Client: The surface my binder covers is a stretch of short helices and loops on a DUF2493 domain-containing protein, rich in lysine and arginine, with a tryptophan, prolines and glycines among them. The binder is a helical minibinder of 75 residues.

Target: MKVIIAGTRKFENYSLLKERCDYILRNCSDVEIVSGGAKGADLIGEKYANEKGFKLTRFPANWKLGPKAGPIRNHHMAEYADALIAFWDKKSKGTLNMIEAAKKHKLKIRIITI

Starting binder: MEEERKFLEEILERLYEIFEEENDELAEAVEWGLEVVELGDDEDLEEFMSEFMEFFPEFREIYEKVKKEVEEENQ

Predicted starting complex, target first:
Amino acid sequence: MKVIIAGTRKFENYSLLKERCDYILRNCSDVEIVSGGAKGADLIGEKYANEKGFKLTRFPANWKLGPKAGPIRNHHMAEYADALIAFWDKKSKGTLNMIEAAKKHKLKIRIITI
Amino acid sequence: MEEERKFLEEILERLYEIFEEENDELAEAVEWGLEVVELGDDEDLEEFMSEFMEFFPEFREIYEKVKKEVEEENQ
């Protein structure tokens, strides 16, 4: 199961992330964590993958494309993955973009408000 | 240079606060800029900012204003 872990770039609460991901993924097999490589939730999601021994796949953005680079990268992640776990402060526009891309691709979505 | 990136990061953080409640498109673009500052190389950042200034011409003026404010505070 391919799961995007994303969220607000200032989110640093690993304990909360681990608690929620352990529960959400408790019955999943062959878990692969998908990351955009950003600071915050993406980065601690990568730490979570490493601690659990899960496969980790990164989707770096092509920043030479300017302001549309992030949305394009998020679209590609949504095409690749099966689910999204988002840690969202209800303000981050980049996290909202990721959530909307996941909705368009009909991913299973879990939003943890922080 | 790491100090130049921290300087730009502060400018972008202030711009995000200005746009957060008033302009969703600019706020999002600035938020992507913050990611480039953290993760991109110098060429990525230079090209990102150039494309940003072209796509949102109104951004250049407020960017220069905030840049001057940050520069004066660091003297």
């Amino acid at each position: 199961m391919k799961v995007i872990i994303a969220g607000t770039r200032k989110f640093e609460n690993y304990s909360l992330l681990k608690e929620r991901c352990d529960y959400i993924l408790r019955n999943c097999s062959d878990v692969e964590i998908v990351s955009g490589g950003a600071k915050g939730a993406d980065l601690i999601g990568e730490k979570y993958a490493n601690e659990k021994g899960f496969k980790l796949t990164r989707f770096p953005a092509n920043w030479k494309l300017g302001p549309k680079a992030g949305p394009i990268r998020n679209h590609h992640m949504a095409e690749y993955a099966d689910a999204l776990i988002a840690f969202w402060d209800k303000k981050s526009k980049g996290t909202l973009n990721m959530i909307e891309a996941a909705k368009k691709h009909k991913l299973k979505i879990r939003i943890i408000t922080i | 240079m790491e100090e130049e990136r921290k300087f730009l990061e502060e400018i972008l953080e202030r711009l995000y606060e200005i746009f957060e409640e008033e302009n969703d498109e600019l706020a999002e673009a600035v938020e992507w800029g913050l990611e480039v500052v953290e993760l991109g190389d110098d060429e990525d950042l230079e090209e990102f900012m150039s494309e940003f200034m072209e796509f949102f011409p109104e951004f250049r003026e407020i960017y220069e204003k905030v840049k001057k404010e940050v520069e004066e505070e660091n003297q």

Consultant: The structures and effects I describe are all computed predictions, untested by experiment.

Client: In the binder's second helix, Val36 rests against target Trp63. Does V36A bind better or worse?

Consultant: Much better, as predicted, so it becomes the current lead. Ala36 still touches Trp63, and binder Leu39 now reaches it too, although binder Glu43 and Asp44 lose some packing. The smaller side chain probably lets the helix settle closer to the ring.

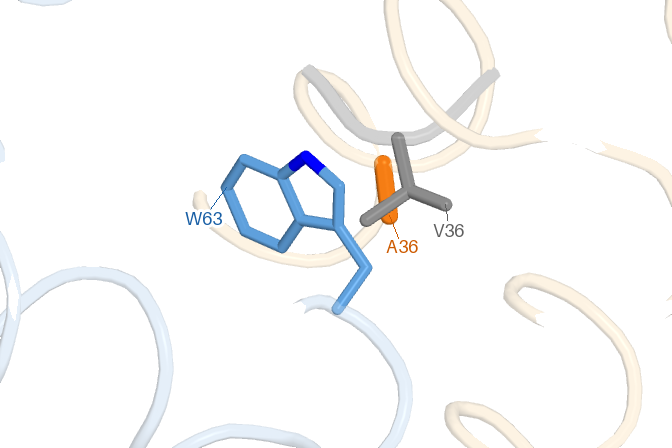
V36A beside target Trp63, with the old side chain gray, the new one orange and target residues blue. Dashes in these pictures mark polar contacts in a single prediction; the text follows the consensus of the predictions, so the two can differ.

Client: Binder Glu13 forms salt bridges with target Arg9 and Lys10, Glu51 lies against target Leu65 and Gly66, and Phe52 against target Pro67. Do E13R, E51L and F52M together improve affinity?

Consultant: No, predicted affinity drops sharply, and the binder has no reliable placement. Arg13 would put positive charge beside positive partners, a plausible cause, but the substitutions can't be judged separately.

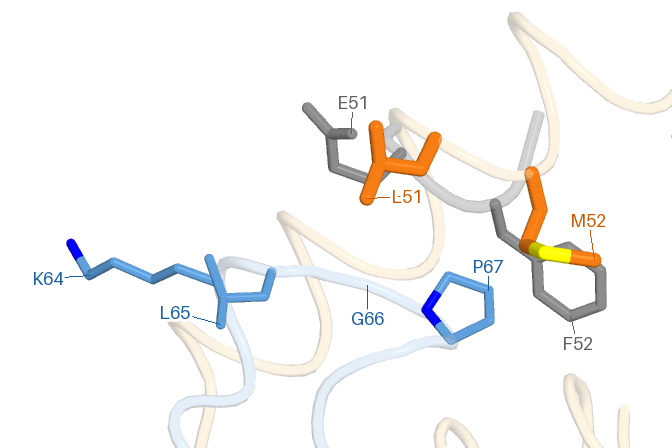
E51L and F52M overlaid on the earlier pose, near target Lys64, Leu65, Gly66 and Pro67.

Client: Estimate the effect of E28R. Binder Glu28 lies along target Lys93.

Consultant: It likely impairs binding. Arg28 keeps that contact, but probably suffers from bringing a positive charge up to a lysine.

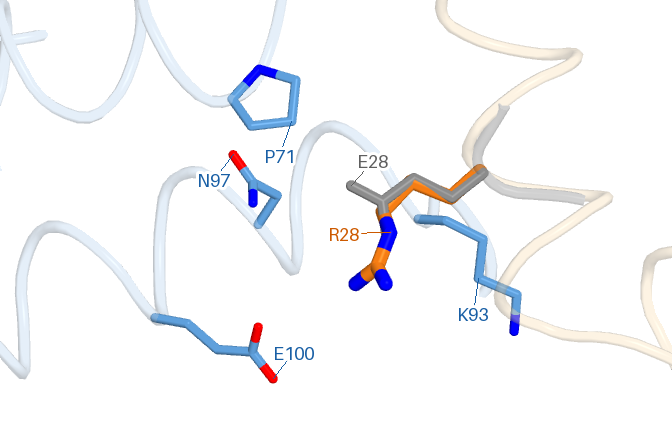
E28R near target Pro71, Lys93 and Asn97.

Client: Binder Tyr16 grazes target Lys91, Ser92 and Lys93, Glu28 meets that same Lys93, and Glu43 has no lasting contact. Is a mutant with Y16N, E28D and E43Q better or worse?

Consultant: Far worse in the prediction, with no convincing bound arrangement. Shortening two side chains near Lys93 may remove support, though no single substitution can be blamed.

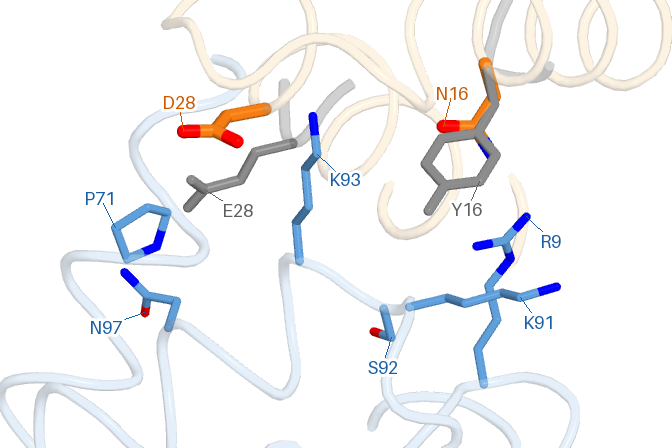
E28D and Y16N near target Arg9, Lys91, Ser92, Lys93 and Asn97.

Client: Binder Glu20 brushes target Lys91 and Lys93. In the third helix, Asp44 forms a salt bridge with target Lys64, and Glu47 leans on that lysine. Do E20L, D44A and E47A raise affinity?

Consultant: Yes, predicted affinity improves, and all three carry forward into the current lead. Leu20 remains marginal, Ala44 gives up the salt bridge and sits against target Trp63, and Ala47 still meets Lys64. Binder Ala27 and Glu31 lose packing on target Lys93. Small, helix-friendly alanines may suit this spot, but the credit belongs to the set.

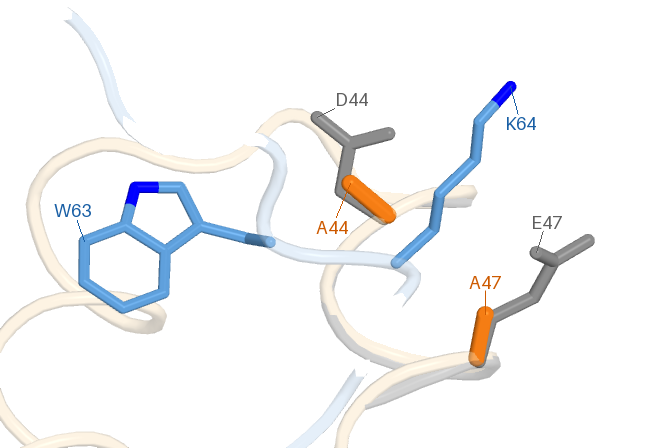
D44A and E47A beside target Trp63 and Lys64.

Client: Binder Trp32 nestles among target Trp63, Gly70, Pro71, Gly94 and Asn97. What is your estimate for W32F?

Consultant: It likely impairs binding severely, leaving no dependable pose. The smaller ring may cover this glycine-lined patch less well, at least in this design.

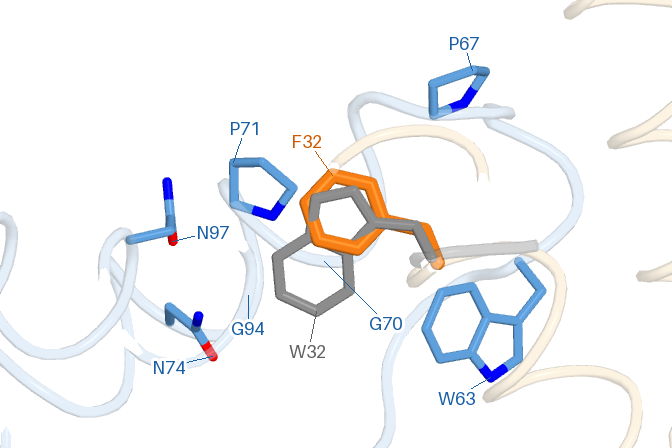
W32F overlaid on the earlier pose, among target Trp63, Pro67, Gly70, Pro71, Gly94 and Asn97.

Client: Back at binder Glu28, against target Lys93, would E28Q be better or worse?

Consultant: Neither; predicted binding is about the same, and the current lead keeps Glu28. Gln28 preserves the contact, suggesting that negative charge is dispensable here. Elsewhere, binder Trp32 reaches target Pro67, binder Glu38 pairs with target Arg9, and binder Glu35 nears the like-charged target Asp42.

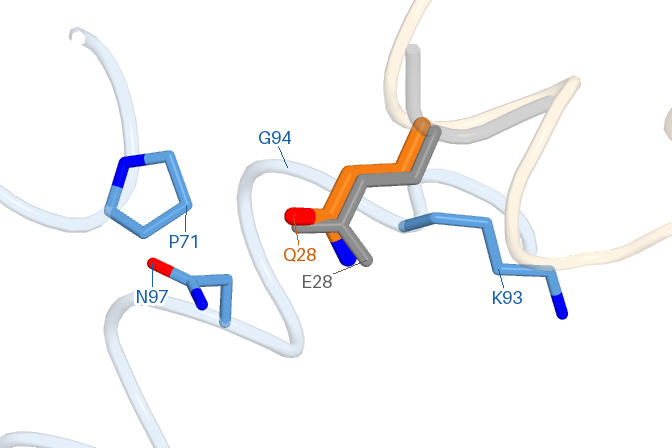
E28Q near target Pro71, Lys93, Gly94 and Asn97.

Client: Binder Leu34 packs against target Arg9. Does L34A improve affinity?

Consultant: No, computed affinity falls steeply, and the binding position becomes uncertain. Leucine probably covers the hydrocarbon stretch of the arginine, which alanine is too short to reach.

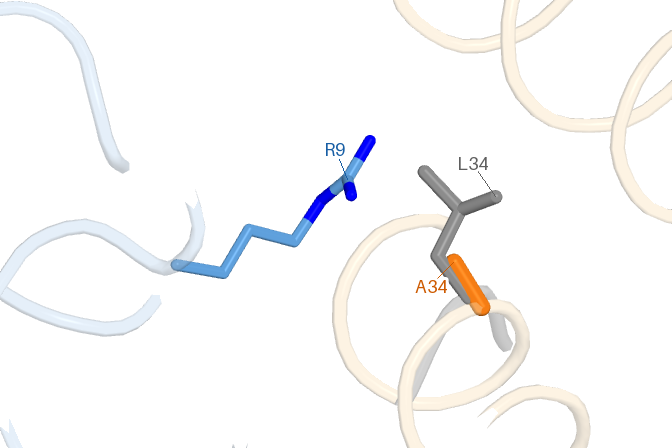
L34A overlaid on the earlier pose, beside target Arg9.

Client: Binder Ala36 sits on target Trp63. How do you rate A36G?

Consultant: It likely impairs binding greatly. Gly36 only skims Trp63, while binder Glu51 and Phe56 lose their hold on the target stretch from Leu65 to Pro67. The methyl group seems to fill useful space, and glycine may also loosen the helix.

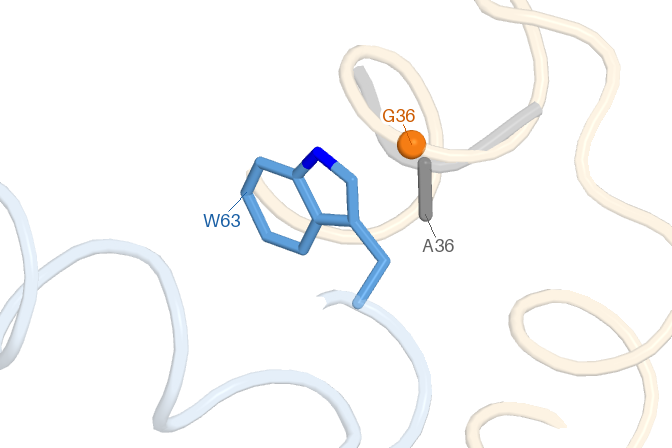
A36G beside target Trp63.

Client: Binder Glu28 still rests on target Lys93. Is E28R better or worse in the current lead?

Consultant: Worse again, by prediction. Arg28 stays on Lys93, binder Leu20 joins it, and binder Glu38 pairs with target Arg9. Since neutral glutamine is tolerated, the added positive charge is the likelier problem.

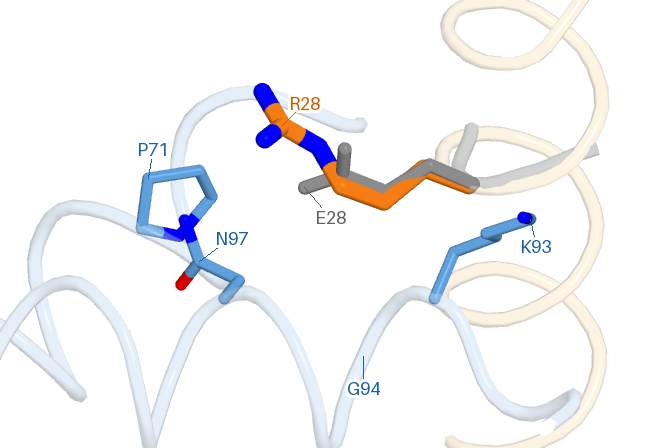
E28R near target Pro71, Lys93, Gly94 and Asn97.

Client: Binder Ala47 touches target Lys64. Would A47L raise affinity?

Consultant: No, predicted affinity drops a long way. Leu47 still touches Lys64. Binder Glu35 approaches target Asp42 and binder Glu38 pairs with target Arg9, but both also happen with the harmless E28Q, so the contacts don't explain the loss. Branched bulk may simply fit poorly.

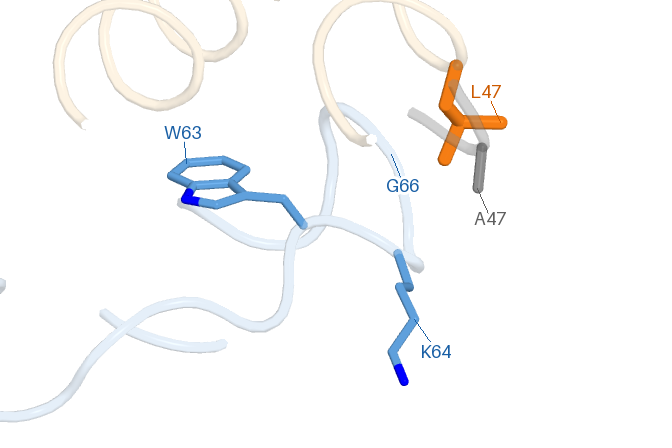
A47L near target Trp63, Lys64 and Gly66.

Client: Binder Glu38 lies against target Lys39. What do you expect from E38Y?

Consultant: It likely weakens binding badly, and no clear pose emerges. A bulky neutral ring probably suits this positive edge less than a flexible acid does.

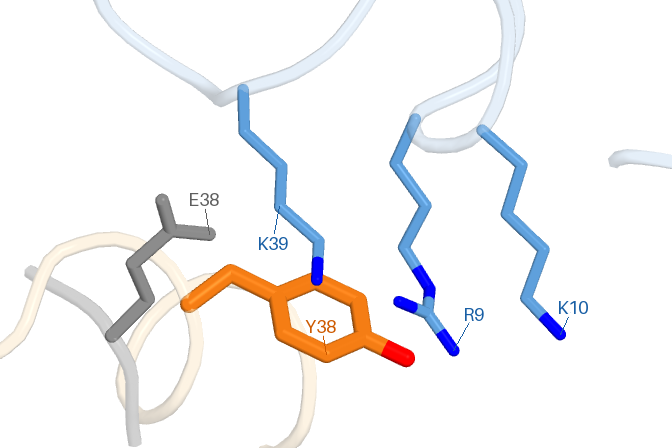
E38Y overlaid on the earlier pose, near target Arg9, Lys10 and Lys39.

Client: Binder Phe48 covers target Trp63, Gly66 and Pro67. Should I expect better or worse from F48W?

Consultant: Much worse predicted binding. Trp48 gains a hydrogen bond to the Gly66 backbone but leaves Pro67, as does binder Ala29, while binder Phe55 moves onto target Pro67 and Lys68. The larger ring seems to disturb the fit around the proline.

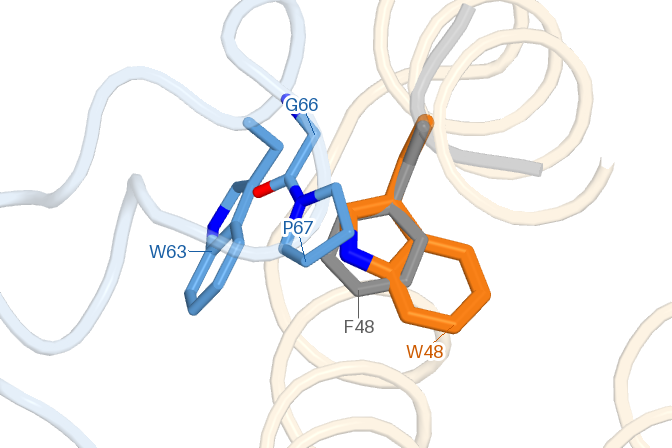
F48W beside target Trp63, Gly66 and Pro67.

Client: Returning to binder Ala36, on target Trp63, does A36M improve affinity?

Consultant: No, modelled affinity falls heavily. Met36 extends to target Gly66 and Pro67, but binder Phe48 loses Trp63, and binder Ala29 and Ala47 lose their contacts. Methionine probably crowds its neighbours. Taken with valine and glycine, this suggests a space sized for a methyl group.

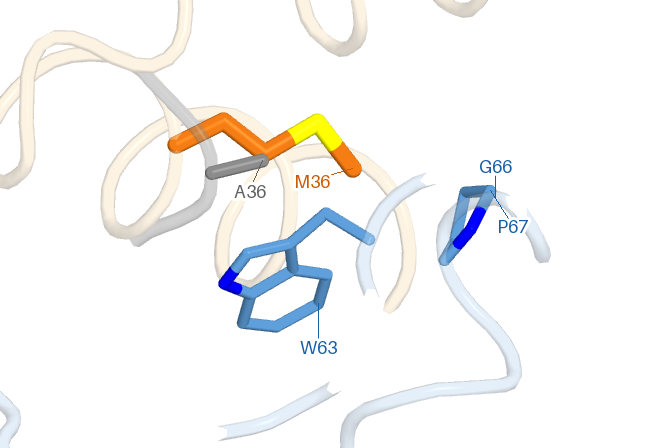
A36M beside target Trp63, Gly66 and Pro67.

Client: Phe56, in a binder loop, rests on target Pro67. Estimate the effect of F56W.

Consultant: It likely impairs binding substantially. Trp56 keeps Pro67, while binder Ala47 leaves target Lys64. The bigger ring may shift the third helix, though so small a contact change hardly explains the drop.

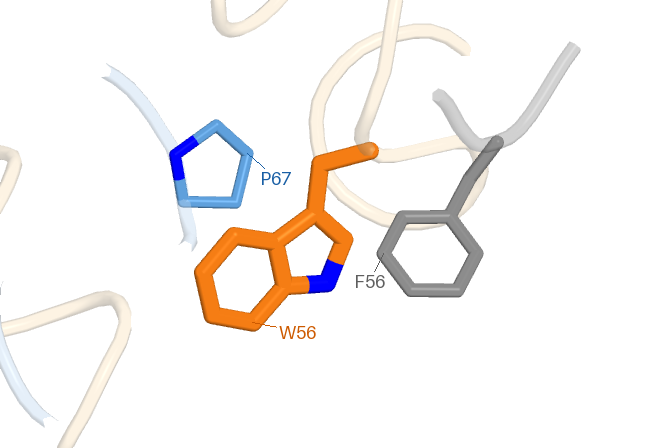
F56W beside target Pro67.

Client: Binder Tyr16 lightly touches target Lys91, Ser92 and Lys93. Is Y16W better or worse?

Consultant: Far worse, as computed, with no trustworthy pose. Such light contacts don't account for that. Tyrosine may help the binder's own packing, which would also fit the poor mutant containing Y16N.

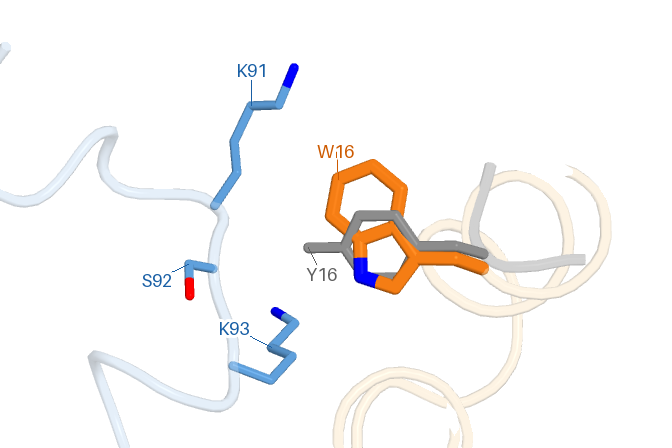
Y16W overlaid on the earlier pose, near target Lys91, Ser92 and Lys93.

Client: Gly40, in the loop after the binder's second helix, just grazes target Trp63. Does G40A improve affinity?

Consultant: Yes, predicted affinity improves, making this the current lead. Ala40 packs against Trp63, and binder Trp32 gains target Pro67. The added methyl probably fills a gap and may steady the loop.

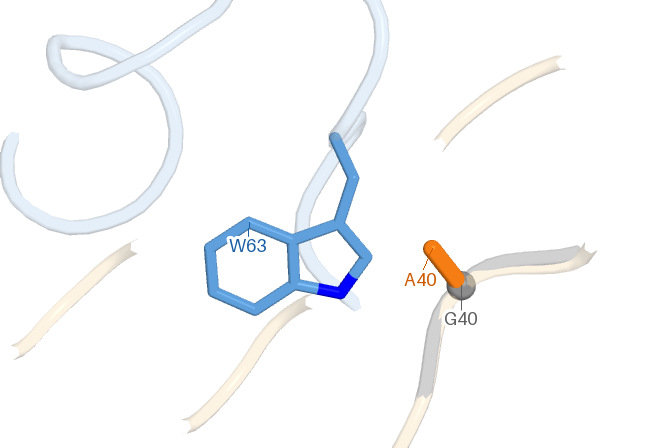
G40A beside target Trp63.

Client: Binder Glu51 lies across target Leu65 and Gly66. What is your estimate for E51G?

Consultant: It likely impairs binding. Gly51 loses both contacts and only brushes target Pro67, which binder Trp32 no longer reaches. Removing the side chain probably costs both packing and helix stability.

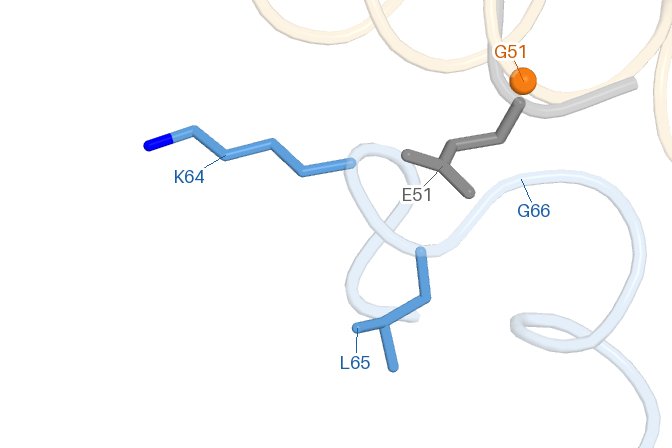
E51G near target Lys64, Leu65 and Gly66.

Client: Binder Trp32 now touches target Trp63, Pro67, Gly70, Pro71, Gly94 and Asn97. Is W32F better or worse here?

Consultant: Neither; predicted binding is about level, so Trp32 stays. Phe32 gives up Trp63 and Pro67 but holds the rest, and binder Phe55 moves onto Pro67. The same substitution is very costly before G40A, so Ala40's packing on Trp63 may make the smaller ring tolerable.

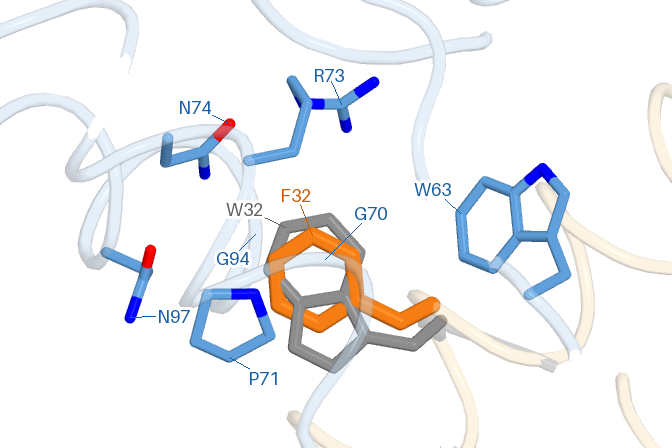
W32F among target Trp63, Gly70, Pro71, Gly94 and Asn97.

Client: Which design comes out best overall?

Consultant: The one carrying E20L, V36A, G40A, D44A and E47A. It has a confidently modelled interface and is predicted to bind far better than the starting binder.

Final binder: MEEERKFLEEILERLYEIFLEENDELAEAVEWGLEAVELADDEALEAFMSEFMEFFPEFREIYEKVKKEVEEENQ

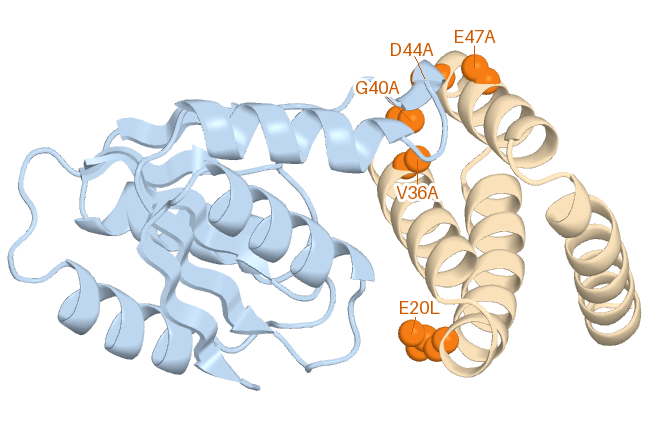
The final complex, with the target pale blue, the binder pale orange and side chains that differ from the start as orange spheres.

Client: What does this target want from a binder?

Consultant: The predictions favor close, compact packing around target Trp63: alanine at binder positions 36 and 40, alongside Leu39. Alanines at 44 and 47 also do well, though their support comes as a set with Leu20. Binder position 32 favors a large ring over target Gly70, Pro71 and Gly94, with tryptophan the safer choice. Around target Pro67, phenylalanine is favored at binder positions 48 and 56, with Phe52 beside them.

Toward the positive edges, the predictions favor keeping binder Leu34 on target Arg9, Glu38 by target Lys39, glutamate or glutamine at 28, and Tyr16. The modelled interface also relies on salt bridges from binder Glu13 to target Arg9 and Lys10, Asp24 to target Lys93, and Glu35 to target Arg73, plus hydrogen bonds from binder Glu31 to target Ser92 and the adjoining backbone, though none of these is varied alone.

On the binder, the predictions argue against arginine at 28, glycine at 36 or 51, trimming Leu34, and extra bulk at 16, 36, 38, 47, 48 or 56.